Changing an antibody at the surface of a NIPSNAP domain

The surface covered by this antibody Fv was a short proline-containing loop flanked by helices rich in charged side chains. It belonged to a NIPSNAP domain-containing protein from Actinomycetes.

Target sequence: MSMIKIKVSRVRPEKVDRLKAWLAEGMRRADEIRETFVNEGVTHEQGLLLSTADGPVFVYVVECADYEAAAKAFRDSPFPIDAEHKAVLAEVLDGEVEAPLLLDVRL

Starting antibody: VH: QVQLVQSGAEVKKPGASVKVSCKASGYTFTDHAINWMRQAPGQGLEWMGWINPDSRYTKYADKFQGRVTFTLDTSISTAYMELSRLRSDDTAVYYCARQSTTSNDLDYWGQGTLVTVSS VL: DVVMTQSPLSLPVTLGQPASISCRSSQSVSFDDSIAFLHWYLQKPGQSPQLLIYKASNRASGVPDRFSGSGSGTDFTLKISRVEAEDVGVYYCMQTLRYPFTFGQGTKLEIK

Computed backbone of the complex, before any changes:
């Protein structure tokens, strides 16, 4: 059975364009991203940028069987696109935002 | 102290296969991909591919696809590279190396294994 | 394939003098020229390659500060501020952004 994991992070305001450019690059390189899904056990991912009163927020949504395994696989990934992704995230993100799961209903 | 120790030199005839081992120590084996390279006598380095010990996912350079197989024995922290249907231009020193997780550089290398293919 | 072209291929240097090695790629090996997947290795005579510089400009652990790397996109440079006898060997650049990963042809540094 798959699960959905959502991660929420603050974005450095001056780095919003950098993040957008990277996500657009990801869309152009979607075949490379799909290859990493086999290594990670991921079936779907989405990245959203929110404007809030307290600044920009990046929302990452991933569908996978086991998030802890997927997170480890990404952390240890040998894929070039994942190395680029980690470097960009380190540049543009400014801490996690707490987003407790308050409702989780399945069919 | 990260260390990669490879098996000893091999002499093979054309058409045979060779299997080179690479034993890792000093780090968690499943945290890093192992890359394989070769270097023909007097020549430069050529990347052959990598294997991820965690997922067992393999990536082969197209040139070697169909002739090379990467395998593992995680119980002894050892990677293997097998090259089949050997020919004389496969004569080279074969290296394993650990891949870093941040920039995909090859930060630690084995000592190399000479494989000589002669008729 | 991304072709990595090194210049010069042979580099005789007087002890104590500076040395500079160029590496040019046929395609960019960095995203927006800010993060480069370009690395430098030294293979001393009879030894396996050892990492000198990763991500264009970061010295690997234990590498003396006389080694420095710079560049972005398609043009990269390794510099040695004062060549020592232990610096003899073949220097390779390598890109790890696009498959297959590729090395330059090598630059043989020797003391004249």

All structures and shifts in binding here came from computation, not measurement. Antibody residues are marked HC (heavy chain) or LC (light chain) and numbered sequentially along each chain; unmarked residues are the target's.

At the start, HC W50, HC Y57, LC Y99 and LC F101 surrounded the loop residues P78, F79 and P80. Further out, salt bridges reached R18, E35 and K72.

The first step, HC Y57N + LC F31L, lowered computed binding. The tyrosine had hydrogen-bonded to E35 and lain against V38 and F79, whereas asparagine only grazed the target. Leucine traded the phenylalanine's contacts with R18, W22, E25 and V88 for E84. The smaller side chains probably covered too little surface.

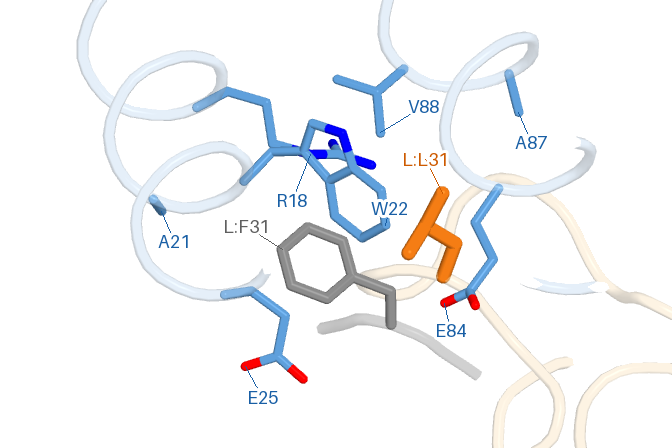
LC F31L near R18, W22 and E84, with the old side chain gray, the new one orange and target residues blue. These views use one predicted model apiece and draw its polar contacts as dashes; the discussion ignores those that don't recur across predictions.

With HC D31T + HC D54G, computed binding went down sharply. Both aspartates had formed salt bridges with K72, so removing their charges may have cost an anchor. The variant could not be placed reliably, leaving its contacts unknown.

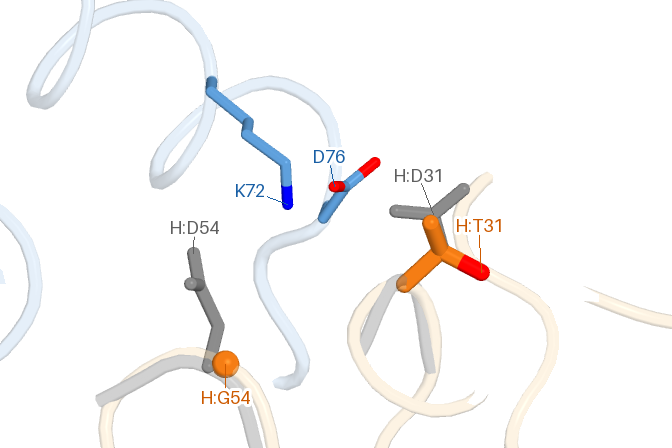
HC D31T + HC D54G laid onto the earlier pose, beside K72 and D76.

LC F37Y + LC L97R raised computed binding. In CDR-L1, tyrosine kept the ring against A83 and E84 and added a hydrogen bond to the A83 backbone. In CDR-L3, arginine lay against E84 as leucine had, but also formed salt bridges with E25 and E84. These gains apparently outweighed repulsion from nearby R29, and both changes were carried forward.

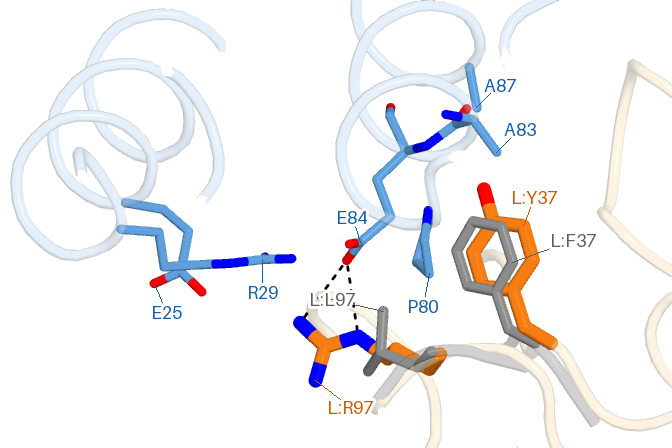
LC F37Y + LC L97R with E25, R29, A83 and E84.

Next, HC N104P + LC R97H was expected to hurt relative to this new best design so far. Proline settled against P80 and A83, which asparagine had only brushed. Histidine, shorter and mostly neutral, lost the salt bridges to E25 and E84, a plausible cost, and LC Y37 lost its hydrogen bond.

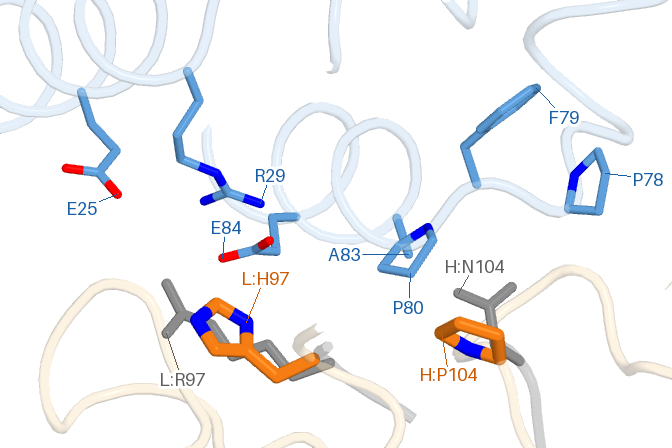
HC N104P + LC R97H near E25, P80, A83 and E84.

Computed binding fell with HC T30E + HC N52Y. Glutamate, like threonine before it, scarcely reached K72. Tyrosine stayed against P78 and touched N39, but lacked the asparagine's hydrogen bond to N39, suggesting that bulk was a poor substitute for a small polar group.

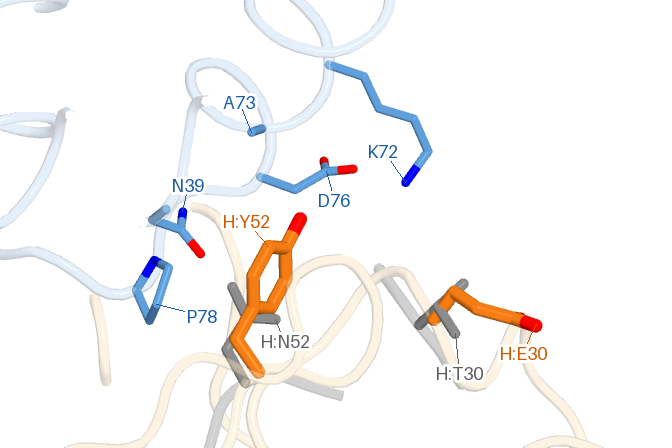
HC T30E + HC N52Y with N39, K72 and P78.

LC Y37K + LC Y99V brought a large drop in computed binding. Lysine gained a salt bridge to E84 but gave up the ring's packing and the hydrogen bond to A83. Valine still touched P80. The new charge pair seemingly could not compensate for losing both aromatic rings.

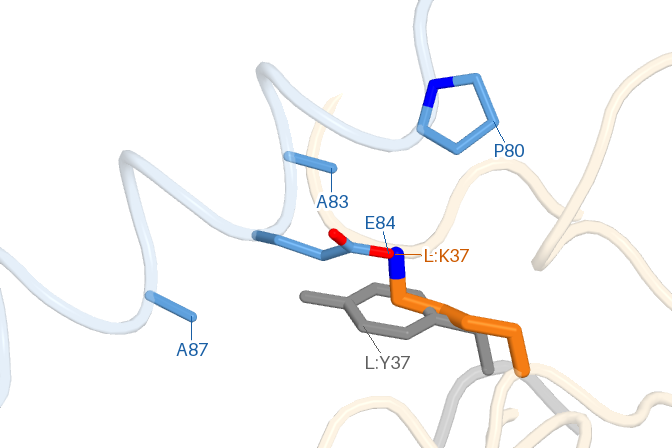
LC Y37K beside A83 and E84.

The step to HC T102D + LC V29P was expected to help. In CDR-H3, a threonine that had skimmed A83 became an aspartate paired with K86. Neither valine nor proline at LC 29 made steady target contact, so the salt bridge was the more visible explanation, although proline may have shaped its loop. Both changes joined the best design so far.

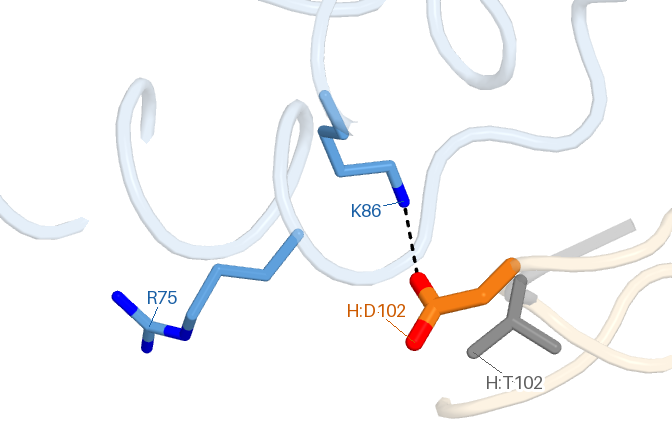
HC T102D with R75 and K86.

On that background, HC T30P + LC Y37T sent computed binding down. Proline lost a faint contact with K72, and threonine lost the tyrosine's hold on A83 and E84, probably because it was too short. The salt bridges from HC D54 to K72 and HC D102 to K86 also disappeared.

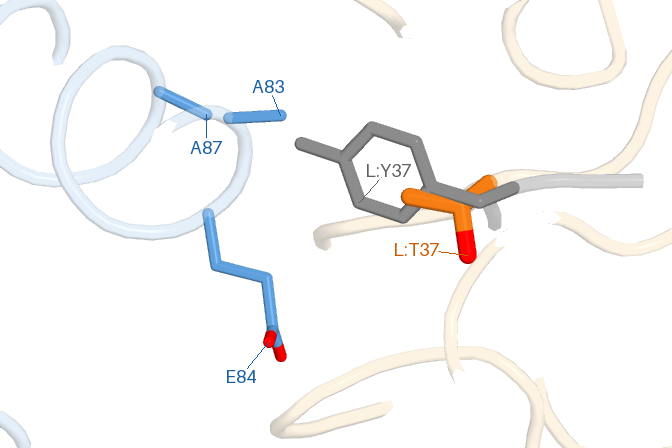
LC Y37T near A83, E84 and A87.

HC T101S + HC N104I, both in CDR-H3, reduced computed binding. Serine remained against D76, but the backbone hydrogen bond to K86 was gone. Isoleucine fitted more closely than asparagine against P78, P80 and A83, and LC Y37 gained a hydrogen bond to the E84 backbone. Added contact did not ensure a better prediction.

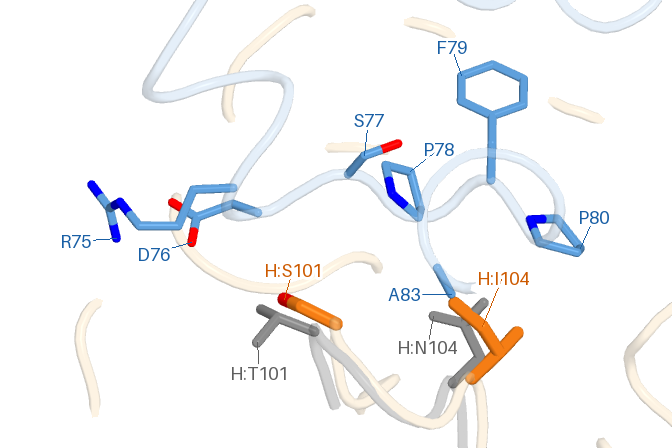
HC T101S + HC N104I with D76, P78, P80 and A83.

Computed binding held about level with HC D54E + LC Y37L, which was not kept. Glutamate preserved the salt bridge to K72 while approaching the like-charged D76. Leucine lost the hydrogen bond to A83 but rested on P80 and A83, and LC I35 met A87 and V88. This nonpolar contact may have offset the losses, which included the salt bridge from HC D102 to K86.

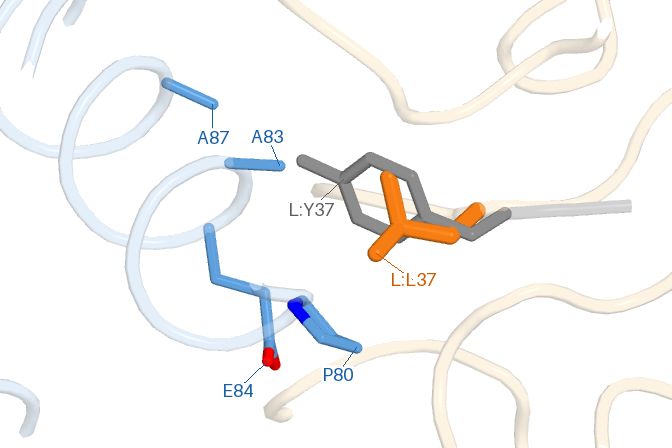
LC Y37L beside P80, A83 and E84.

HC W50R + HC S55H was expected to hurt badly. In CDR-H2, tryptophan had covered P78 and F79, and serine had hydrogen-bonded to N39. No dependable model of the complex emerged, but a charged arginine would plausibly suit that nonpolar patch poorly.

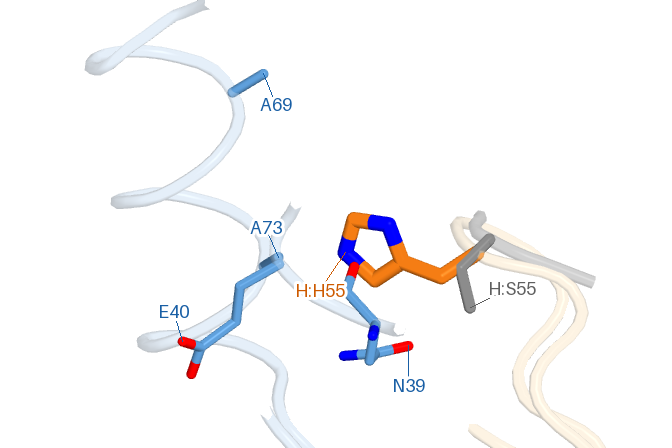
HC S55H overlaid on the earlier pose, near N39 and E40.

After HC N104I + LC Y37I, computed binding went down. HC I104 again pressed against P78, P80 and A83, while LC I37 touched P80 and E84 without the tyrosine's hydrogen bond to A83. Leucine had also lacked that bond, so its loss alone seemed an incomplete explanation.

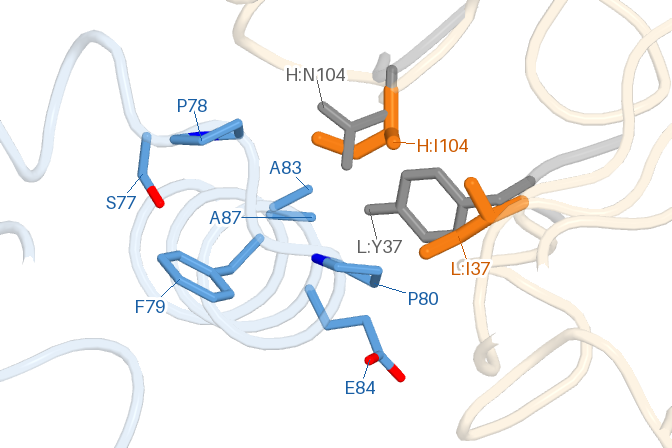
HC N104I + LC Y37I with P78, P80, A83 and E84.

LC Y37F + LC R97L restored two starting residues, and computed binding declined. Packing on A83 and E84 survived, but the hydrogen bond to A83 and the salt bridges to E25 and E84 did not. This supported the value of those polar contacts together, without separating their contributions.

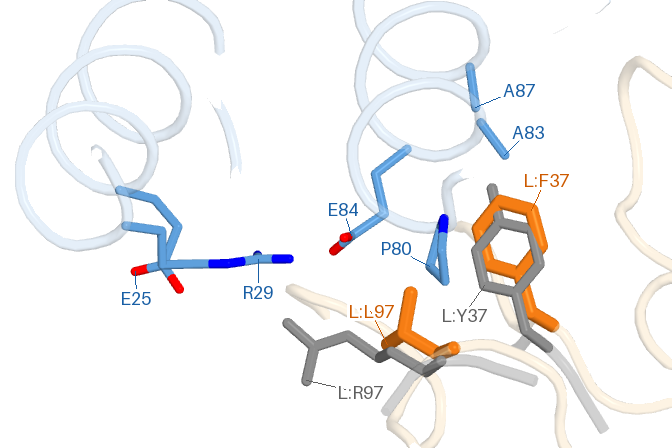
LC Y37F + LC R97L near E25, A83 and E84.

HC Q99E + HC D102S was expected to hurt. Glutamate stayed against P78 but lacked the amide that had donated a hydrogen bond to its backbone, and serine lost the salt bridge to K86. HC N104 picked up a hydrogen bond to P78, apparently too little to compensate.

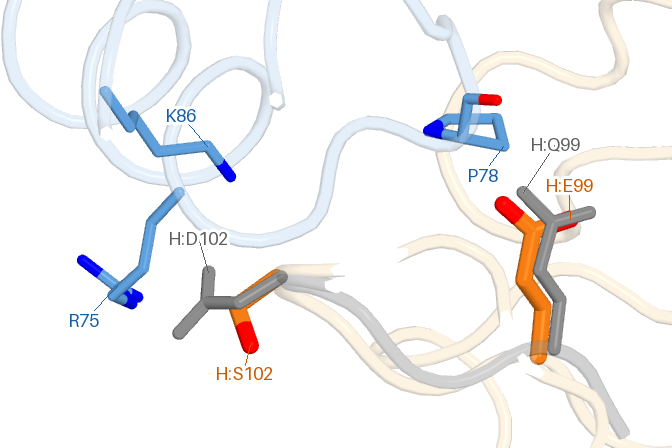
HC Q99E + HC D102S with P78 and K86.

Computed binding dropped with HC Y57W + LC T96F. Tryptophan covered E35, V38 and F79 as tyrosine had, but made no hydrogen bond to E35. Phenylalanine, like threonine, made only glancing contact around P80. Either the missing hydroxyl or the extra bulk could have been responsible.

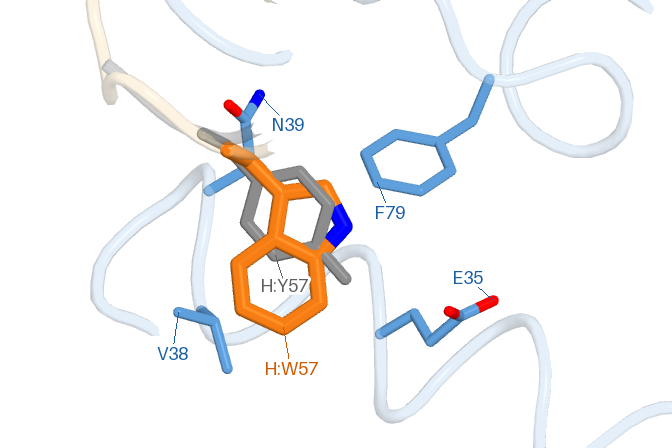
HC Y57W beside E35, V38 and F79.

HC D102T + LC Y37F took computed binding down. The salt bridge to K86 and the hydrogen bond to A83 vanished, while the ring stayed against A83 and E84. LC P29 and LC R97 were still present, so those changes alone did not deliver the full predicted gain.

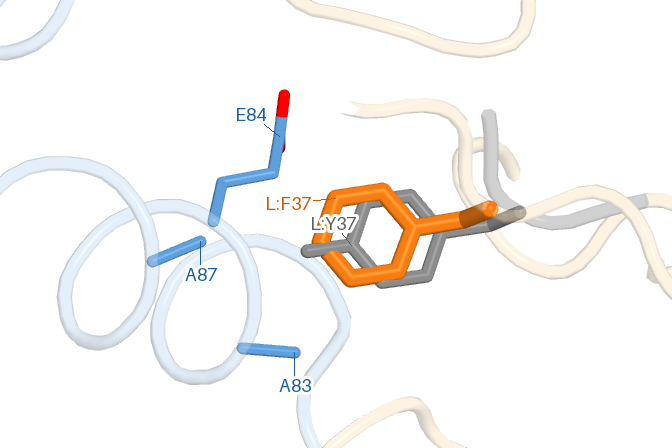
LC Y37F with A83, E84 and A87.

The pair LC F31H + LC Y99V was expected to hurt. Phenylalanine had spanned R18, W22 and E25, whereas histidine rested only on W22. Valine kept contact with P80. As in earlier steps at these positions, the larger rings appeared to suit the surface better.

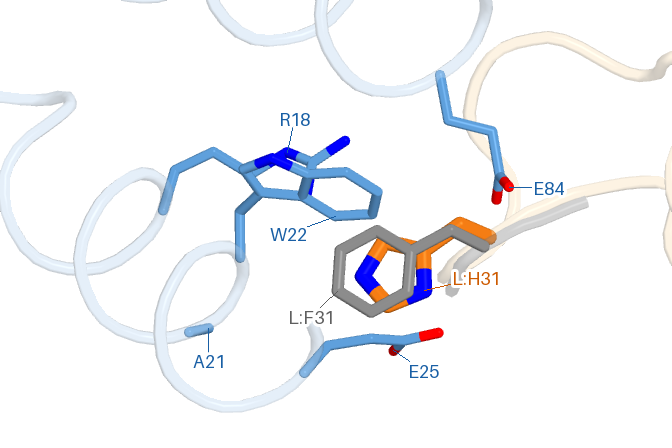
LC F31H near R18, W22 and E25.

With HC T101S + LC Y37F, computed binding fell. Serine kept both the D76 contact and the backbone hydrogen bond to K86 this time, while phenylalanine lost the bond to A83. That pointed toward the tyrosine hydroxyl, though the threonine methyl may also have mattered.

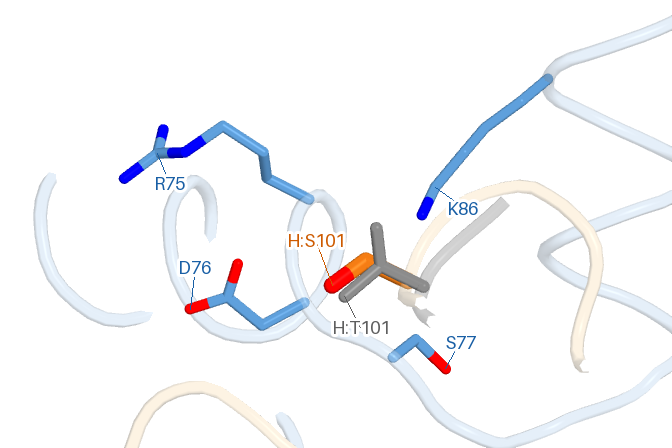
HC T101S with D76 and K86.

The best design overall carried HC T102D + LC V29P + LC F37Y + LC L97R. Its computed binding was far above that of the start, and its interface was predicted with confidence.

Final antibody: VH: QVQLVQSGAEVKKPGASVKVSCKASGYTFTDHAINWMRQAPGQGLEWMGWINPDSRYTKYADKFQGRVTFTLDTSISTAYMELSRLRSDDTAVYYCARQSTDSNDLDYWGQGTLVTVSS VL: DVVMTQSPLSLPVTLGQPASISCRSSQSPSFDDSIAYLHWYLQKPGQSPQLLIYKASNRASGVPDRFSGSGSGTDFTLKISRVEAEDVGVYYCMQTRRYPFTFGQGTKLEIK

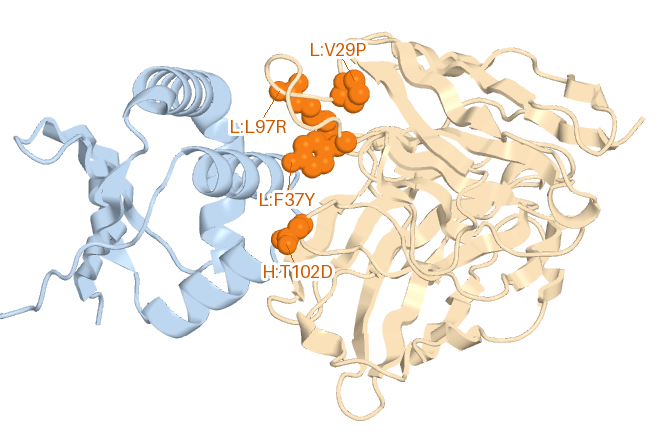
The final complex, with the target pale blue, the antibody pale orange and side chains that differ from the start as orange spheres.

Because changes came in pairs, the preferences at single positions remain inferences. The predictions favored aromatic cover over the P78 to P80 loop from HC W50, HC Y57 and LC Y99, with LC F31 against W22. They also favored opposite charges around it: acids at HC 31 and HC 54 facing K72, aspartate at HC 102 facing K86, and arginine at LC 97 facing E25 and E84.

Hydrogen-bonding side chains completed the favored pattern: HC N52 and HC S55 for N39, HC Q99 for the P78 backbone, and LC Y37 for the A83 backbone, although leucine there was tolerated in one pairing. The predictions argued against shrinking the aromatic rings, removing paired charges, or trading hydrogen bonds for bulk, and no step that added nonpolar contact at HC 104 came out ahead.